# Shaping a minibinder for a liverwort glutaredoxin

Let's begin with a tryptophan. Its broad indole ring sits in a loop just ahead of the Cys-Pro-Tyr-Cys motif of our target, a glutaredoxin domain-containing protein from Marchantia polymorpha.

Here is the target: MICSKNSENAVVVYSKSWCPYCGRVKSLFRELGVEFLLIELDNLVEEQEVQEALRRLTRQSTVPNIFIGGKHIGGCDDTMDLHRRGQLMPLLTAAGAKISKS

And here is our starting minibinder, 77 residues long: QKLEPLSKEEFKKVMYAIAPEAERLAKKLGVKASSDTISEYMDEKGKVIRKHPKAVKRYQKLMYEYMEKELKEKAKQ

Predicted complex (target, then binder):
Amino acid sequence: MICSKNSENAVVVYSKSWCPYCGRVKSLFRELGVEFLLIELDNLVEEQEVQEALRRLTRQSTVPNIFIGGKHIGGCDDTMDLHRRGQLMPLLTAAGAKISKS
Amino acid sequence: QKLEPLSKEEFKKVMYAIAPEAERLAKKLGVKASSDTISEYMDEKGKVIRKHPKAVKRYQKLMYEYMEKELKEKAKQ
Repeated sequence: MICSKNSENAVVVYSKSWCPYCGRVKSLFRELGVEFLLIELDNLVEEQEVQEALRRLTRQSTVPNIFIGGKHIGGCDDTMDLHRRGQLMPLLTAAGAKISKS
Repeated sequence: QKLEPLSKEEFKKVMYAIAPEAERLAKKLGVKASSDTISEYMDEKGKVIRKHPKAVKRYQKLMYEYMEKELKEKAKQ
């Protein structure tokens, strides 16, 4: 399940609806006009299975868990760091992300 | 009467309220202020996972203080 989501979507955000760091990443992408696939793990019946699969795939047990262009980016700090360095937008463009704000 | 547990939305309010202080604490302790701190507190089965003991202890104290505040406000309704 997660492998296809990560490869078929330019941006995937694995999230929990109560997590403030997930909220920050969602807000950033929305401010930038970046379309992303949002998967709220705490709303899934299979929450444990997906979370375990992400841990095995990425060695990251936490949310937010972000993929761009099929590559594991990391969490909130990693995403914000890329943005601060001016590297997030080029990465999104290279992945073919749809960006509606210009 | 018994206090009701926090709803998911009330819990979200607590988590958002403590985030700035959790960030300052994490920076002081040299740990990530992000998902590692939050995700290490509870898994889906309610098991507490403690990766950074000092950060976990201080973060739990903040969380309990804000949860208690929300429960007291809920009881006034």

That tryptophan is the target's W18, followed by C19, P20 and Y21. Every structure and every verdict on binding here comes from computation, not experiment. Each trial makes its changes to the best design so far, and we begin with one that has no reliably predicted position on the target.

## Trial 1: K32T and S35L

We shorten a loop lysine with K32T and make the second helix greasier with S35L. Neither original residue has a known partner. The variant is predicted to bind less strongly. It still finds no dependable pose, so we cannot say why.

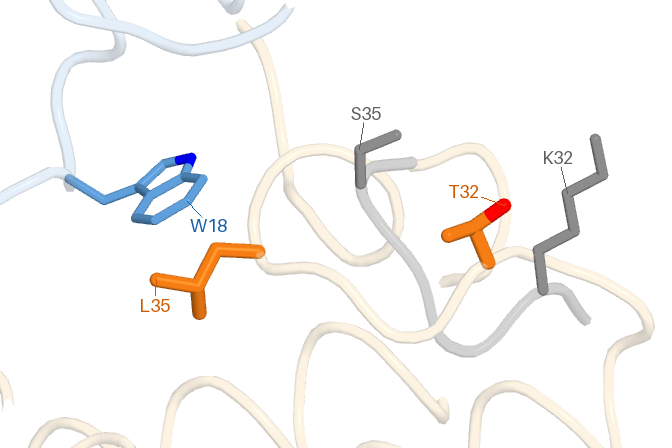
S35L and K32T near target W18, with the old binder laid onto the new pose, old side chains gray, new ones orange and target residues blue. Only one of the repeated predictions is pictured each time, with dashes for its possible hydrogen bonds; the text follows the consensus of the predictions, so the two can differ.

## Trial 2: P5E, K8R and A33G

P5E and A33G allow two loops more freedom, while K8R keeps a positive charge in the first helix. Again we have no contacts to start from. Introducing these changes lowers the predicted affinity. The placement remains uncertain, and we keep the starting design.

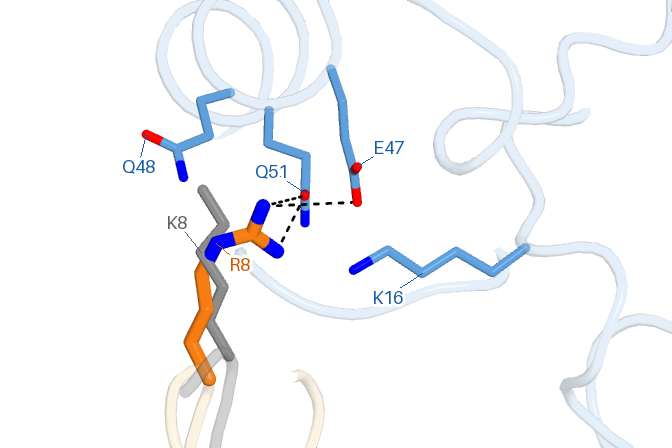
K8R with target K16, E47, Q48 and Q51, the old binder laid onto the new pose.

## Trial 3: K12L, Y16L and S39A

Now K12L and Y16L put leucines on the first helix, and S39A removes a hydroxyl from the second, all at positions without established contacts. Set against the starting design, the modelled binding is inferior. These nonpolar replacements produce no clear interface.

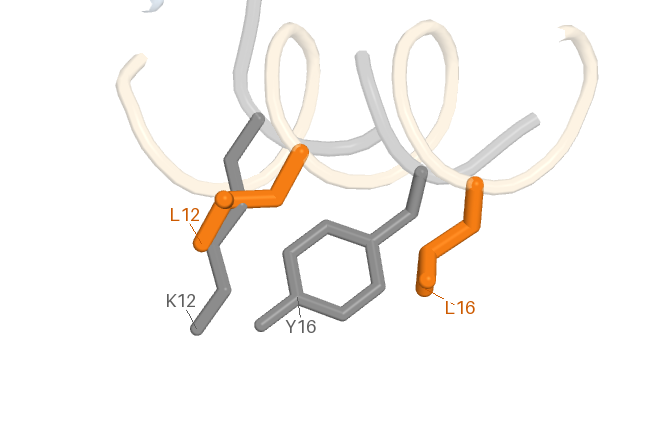
Y16L and K12L, the old binder laid onto the new pose, with no target residue close enough to draw.

## Trial 4: Y16D and S39R

We revisit two of those unplaced helical positions with charges, negative for Y16D and positive for S39R. This variant is expected to bind less strongly. With no trustworthy pose, there are no contacts to explain the result.

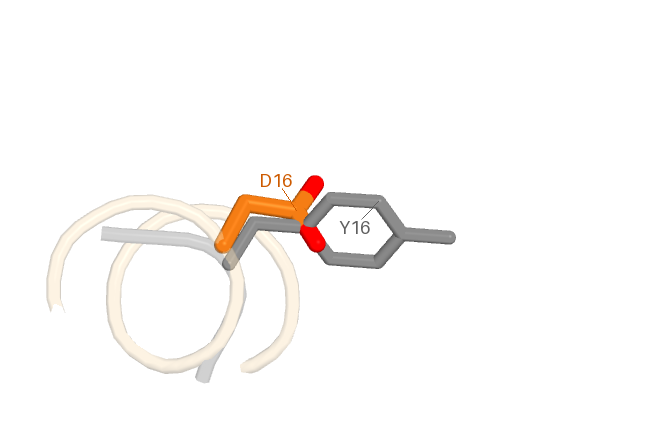
Y16D, the old binder laid onto the new pose, with no target residue within drawing range.

## Trial 5: S39Y and G46M

S39Y and G46M enlarge two small residues of the second helix, neither with a known partner. Introducing them raises the predicted affinity, and we carry both forward.

A confident pose now appears. The binder's Y39 packs against target W18, C19, T62 and V63 and hydrogen-bonds to target K16, while its M46 lies against W18. Tyrosine plausibly suits this spot because its ring covers nonpolar surface and its hydroxyl can meet a lysine. Methionine also favors a helix more than glycine does, so we cannot divide the credit.

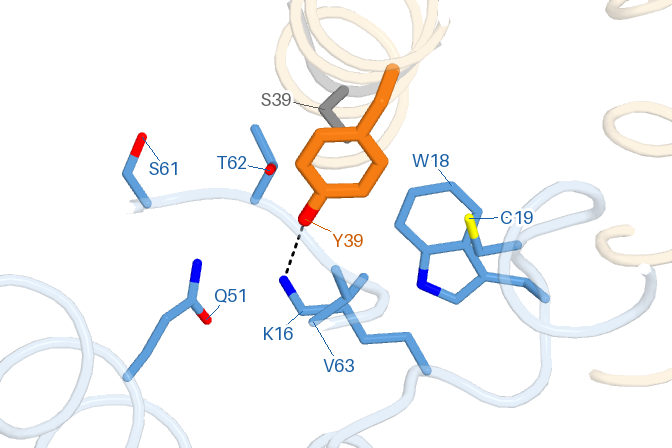
S39Y among target K16, W18, C19, T62 and V63, the old binder laid onto the new pose.

## Trial 6: F11L and Y16W

In the binder's first helix, F11 rests on target W18, and Y16 on target C19 and P20. F11L shrinks one side chain and Y16W enlarges the other. Against the best design so far, predicted binding is inferior. The pose becomes uncertain. Perhaps tryptophan crowds the target's proline, though neither change is tested alone.

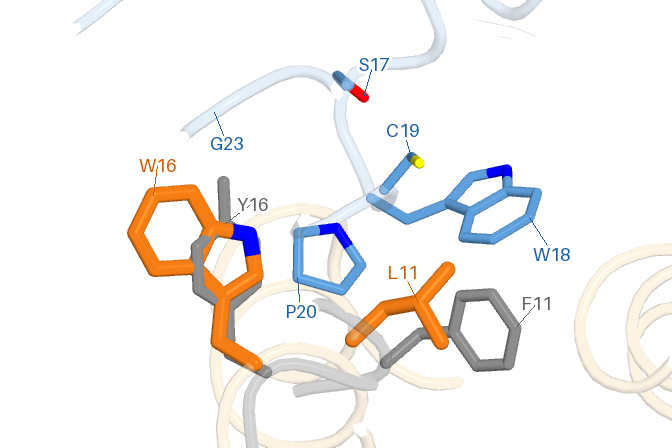
Y16W and F11L beside target W18, C19 and P20.

## Trial 7: S34T and D43E

The binder's loop residue S34 grazes target D77, and its helical D43 forms a salt bridge with target K16 while touching W18. S34T and D43E each add one carbon. The variant is predicted to bind less strongly. We lose the defined pose although the charge is unchanged, so side-chain shape may matter at either position.

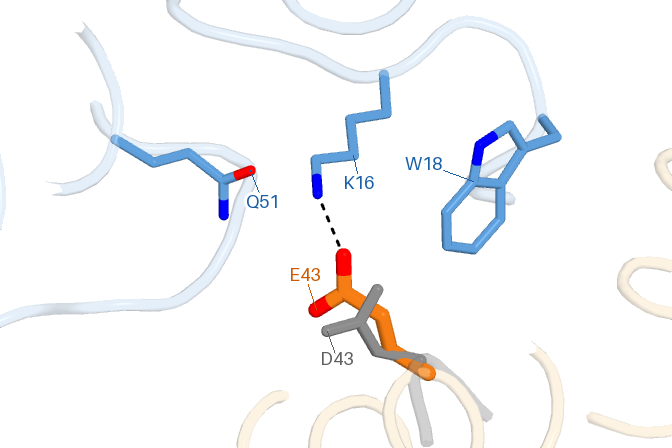
D43E near target K16, W18 and Q51.

## Trial 8: K12A and Y39M

K12A trims a lysine that lies along target W18. Y39M replaces the tyrosine spanning the target's K16, W18 and T62 region with a flexible chain. Introducing the pair lowers the predicted affinity. No reliable pose survives, possibly because both changes take packing surface away from W18.

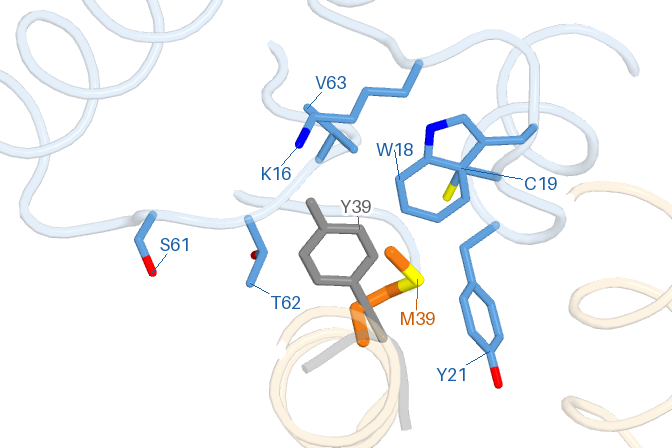
Y39M among target K16, W18, C19, T62 and V63.

## Trial 9: Y16K and Y39R

Y16K and Y39R put positive charges in place of the binder's tyrosines on target P20 and beside target V63. Compared with the best design so far, modelled binding is far inferior. The complex loses its definition. Burying charge against nonpolar surface is a likely cost, and the arginine may also repel target K16.

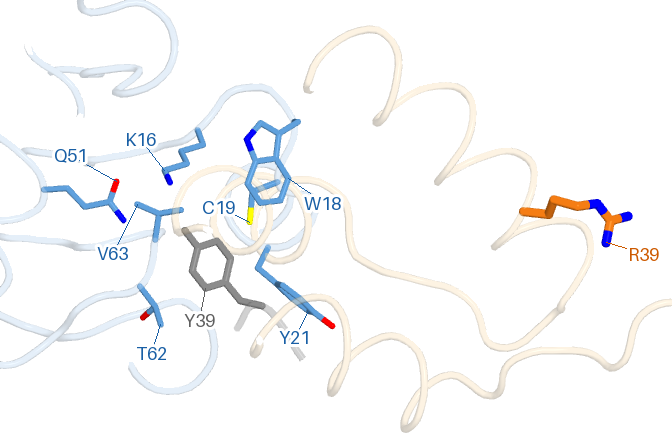
Y39R near target K16, W18 and V63, the variant laid onto the earlier design's pose.

## Trial 10: K12Y and D43E

Both of these binder residues touch target W18. K12Y offers it a ring, and D43E lengthens the acid paired with target K16. The variant is expected to bind less strongly, and its placement is unclear. D43E has now featured in two setbacks, which makes it a suspect, but each time it has company.

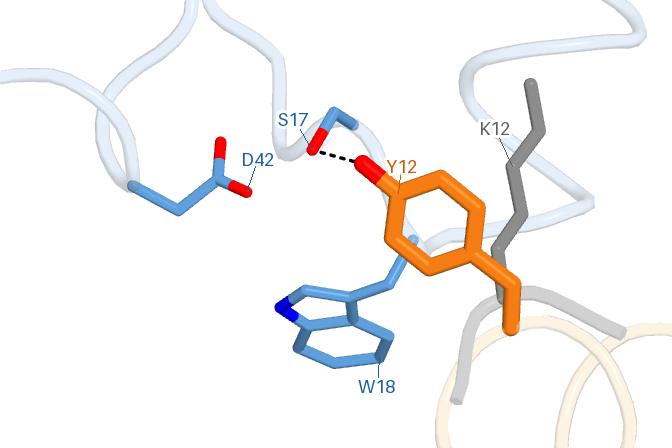
K12Y beside target S17, W18 and D42.

## Trial 11: Y16M and Y39L

Y16M and Y39L keep nonpolar side chains where the binder's rings cover target C19, P20 and V63. Introducing them sharply lowers the predicted affinity. No dependable pose remains. Greasiness alone seems insufficient, and we may be missing the flat rings or the hydrogen bond to target K16.

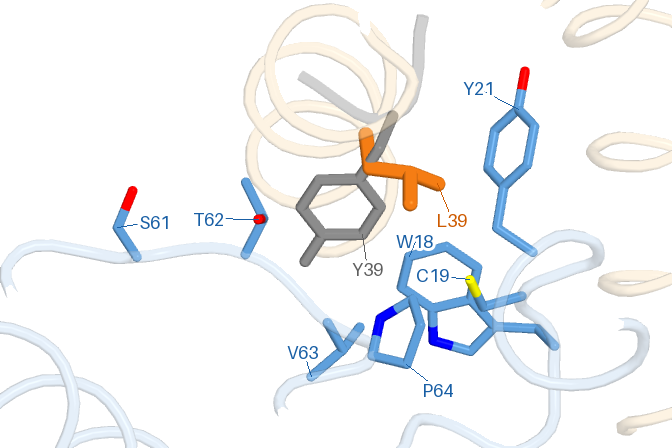
Y39L among target W18, C19, T62 and V63.

## Trial 12: D36N and E40Y

In the binder's second helix, D36 and E40 both touch target T62, and D36 hydrogen-bonds to it. D36N neutralizes one acid, and E40Y swaps the other for a ring. Next to the best design so far, predicted binding is inferior. The pose is no longer secure. A weaker hydrogen bond or extra bulk could be responsible.

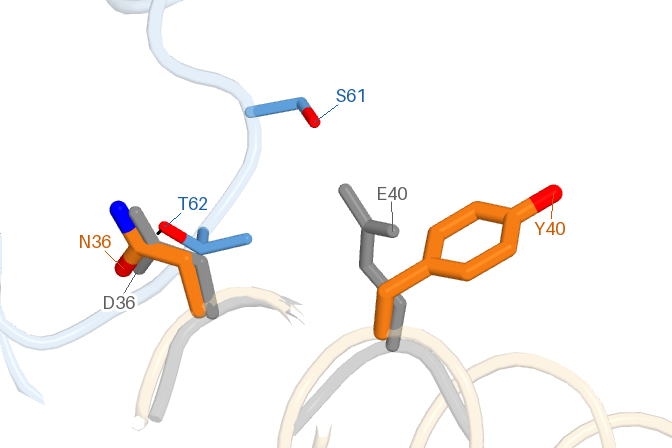
D36N and E40Y beside target S61 and T62.

## Trial 13: A19S and Y39Q

The binder's A19, in the first helix, nestles against target P20 and Y21. A19S adds a hydroxyl there, while Y39Q puts an amide in place of the tyrosine reaching target K16. The variant is predicted to bind less strongly. It has no settled pose, perhaps because both changes make packing surfaces more polar.

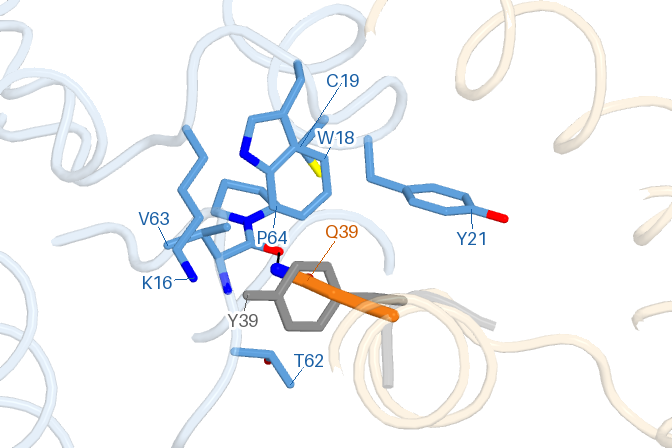
Y39Q among target K16, W18, C19, T62 and V63.

## Trial 14: R50K, K54G and K57E

R50K and K54G lie in a binder loop and K57E in the third helix, none in steady contact with the target. Introducing them raises the predicted affinity, and all three stay. The new residues make no lasting contacts either. Reduced positive charge or an easier turn might help, but the interface does not explain the gain.

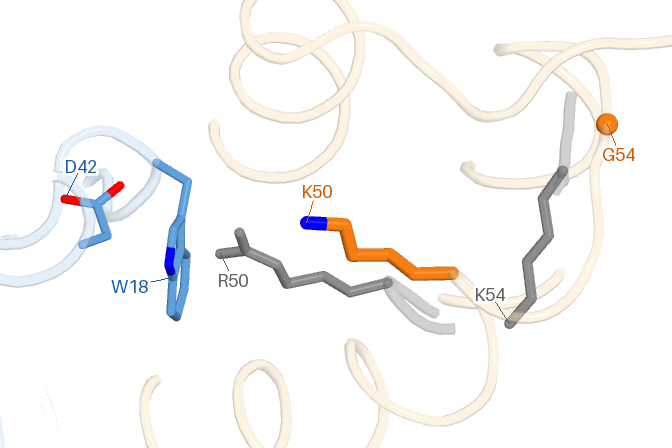
R50K and K54G, with target W18 and D42.

## Trial 15: Y16F, Y39A and M46V

Y16F removes a hydroxyl from the ring on target C19 and P20. Y39A strips away the ring beside target W18, and M46V shortens another neighbor of that tryptophan. Set against the best design so far, modelled binding is inferior.

This time a pose persists. The binder's F16 and V46 keep their predecessors' partners, but A39 only brushes target Y21 and V63, with no bond to K16. The binder's D36 also leaves target T62 and approaches the like-charged target D78. Losing Y39 is the likeliest cause, though it is not isolated.

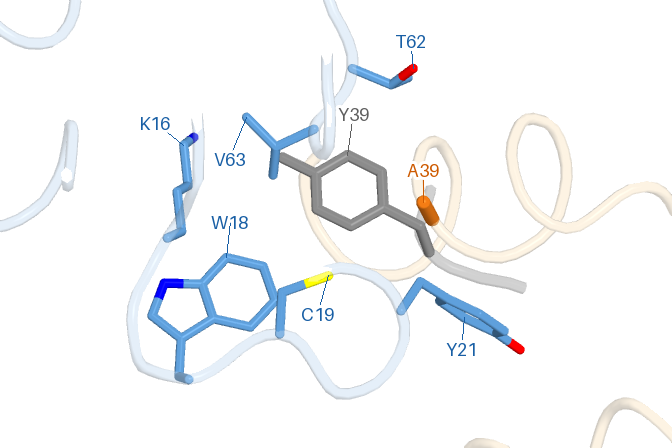
Y39A among target K16, W18, Y21, T62 and V63.

## Trial 16: K8M and I38K

The binder's K8, in the first helix, hydrogen-bonds to target N43, and its I38, in the second, packs against target Y21. K8M removes a charge and I38K adds one. The variant is expected to bind much less strongly. We can no longer place it with confidence, plausibly because we sacrifice a hydrogen-bond donor and a nonpolar contact together.

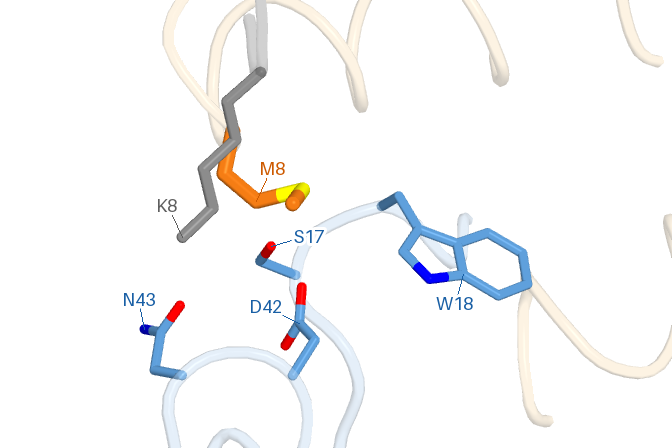
K8M near target W18, D42 and N43, the variant laid onto the earlier design's pose.

## Trial 17: E4R and F11L

E4R reverses a loop charge with no regular target partner, and F11L shrinks a side chain resting on target W18. Introducing the pair greatly raises the predicted affinity, so we keep both.

The binder's L11 still packs against W18, while R4 makes no steady contact. Its K8 gains a hydrogen bond to the backbone of target D42, and its D43 comes off W18. Leucine may let the first helix settle differently, though E4R could contribute too. Recall that F11L fared poorly alongside Y16W, so its company seems to matter.

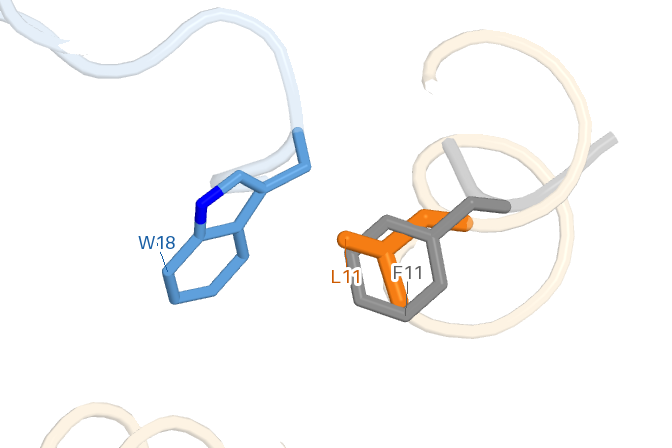
F11L against target W18.

## Trial 18: Y39D and M42E

In the binder's second helix, M42 covers target W18 and P20, and Y39 spans W18, C19, T62 and V63. Y39D and M42E turn both into acids. Against the best design so far, predicted binding is far inferior. The pose is lost, likely because carboxylates give up water here and get little packing in return.

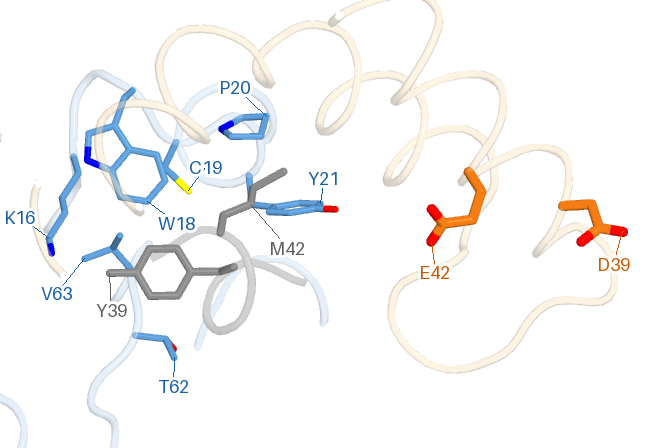
Y39D and M42E near target W18, C19 and P20, the variant laid onto the earlier design's pose.

## Trial 19: A33P and E70L

A33P stiffens a binder loop and E70L removes a charge from the third helix, both without steady target contacts. The variant is predicted to bind much less strongly.

Neither new residue engages the target. Elsewhere, the binder's Y16 gains a hydrogen bond to the backbone of target C19, and its D43 gains a salt bridge with target K16. These additions do not explain the decline, which might instead reflect strain in the binder.

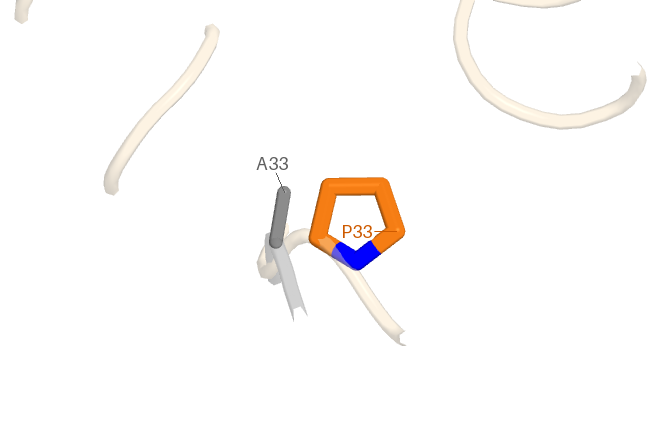
A33P, with no target residue near enough to draw.

## What this target wants from a binder

Our best design overall comes from trial 17 and carries E4R, F11L, S39Y, G46M, R50K, K54G and K57E. It has a confidently modelled interface and is predicted to bind far better than the start.

Here is its sequence: QKLRPLSKEELKKVMYAIAPEAERLAKKLGVKASSDTIYEYMDEKMKVIKKHPGAVERYQKLMYEYMEKELKEKAKQ

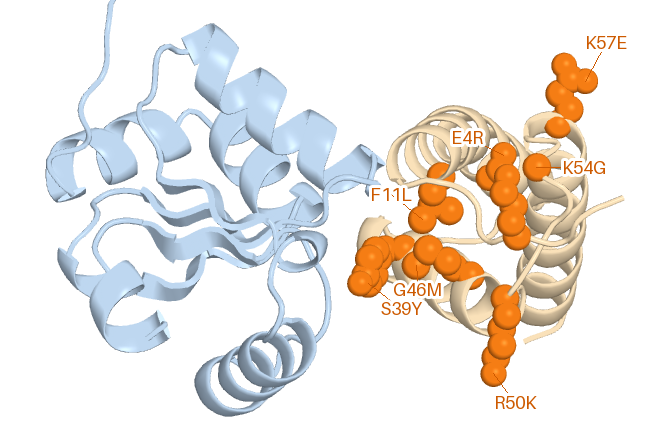
The final complex, with the target pale blue, the binder pale orange and side chains that differ from the start as orange spheres.

The predictions favor surrounding target W18 with nonpolar surface from two helices, supplied by the binder's L11, M15, M42, M46 and the stem of K12. They favor tyrosine at binder position 39, which packs between W18 and the target's T62 and V63 while hydrogen-bonding to its K16. Every variant that replaces this tyrosine fares worse, although always alongside other changes. Target P20 and Y21 appear to suit a modest aromatic ring at binder position 16, a small residue at 19 and a hydrophobe at 38.

Around the rim, the modelled interface uses polar partners: binder K8 for target D42 and N43, binder E23 for target Y21 and R24, binder S35 for target D77, and binder D36 for target T62.

The predictions argue against putting charges at binder positions 16, 38, 39 and 42, and against trading both tyrosines for aliphatic chains. They also counsel care away from the interface, where changes move the expected affinity in both directions.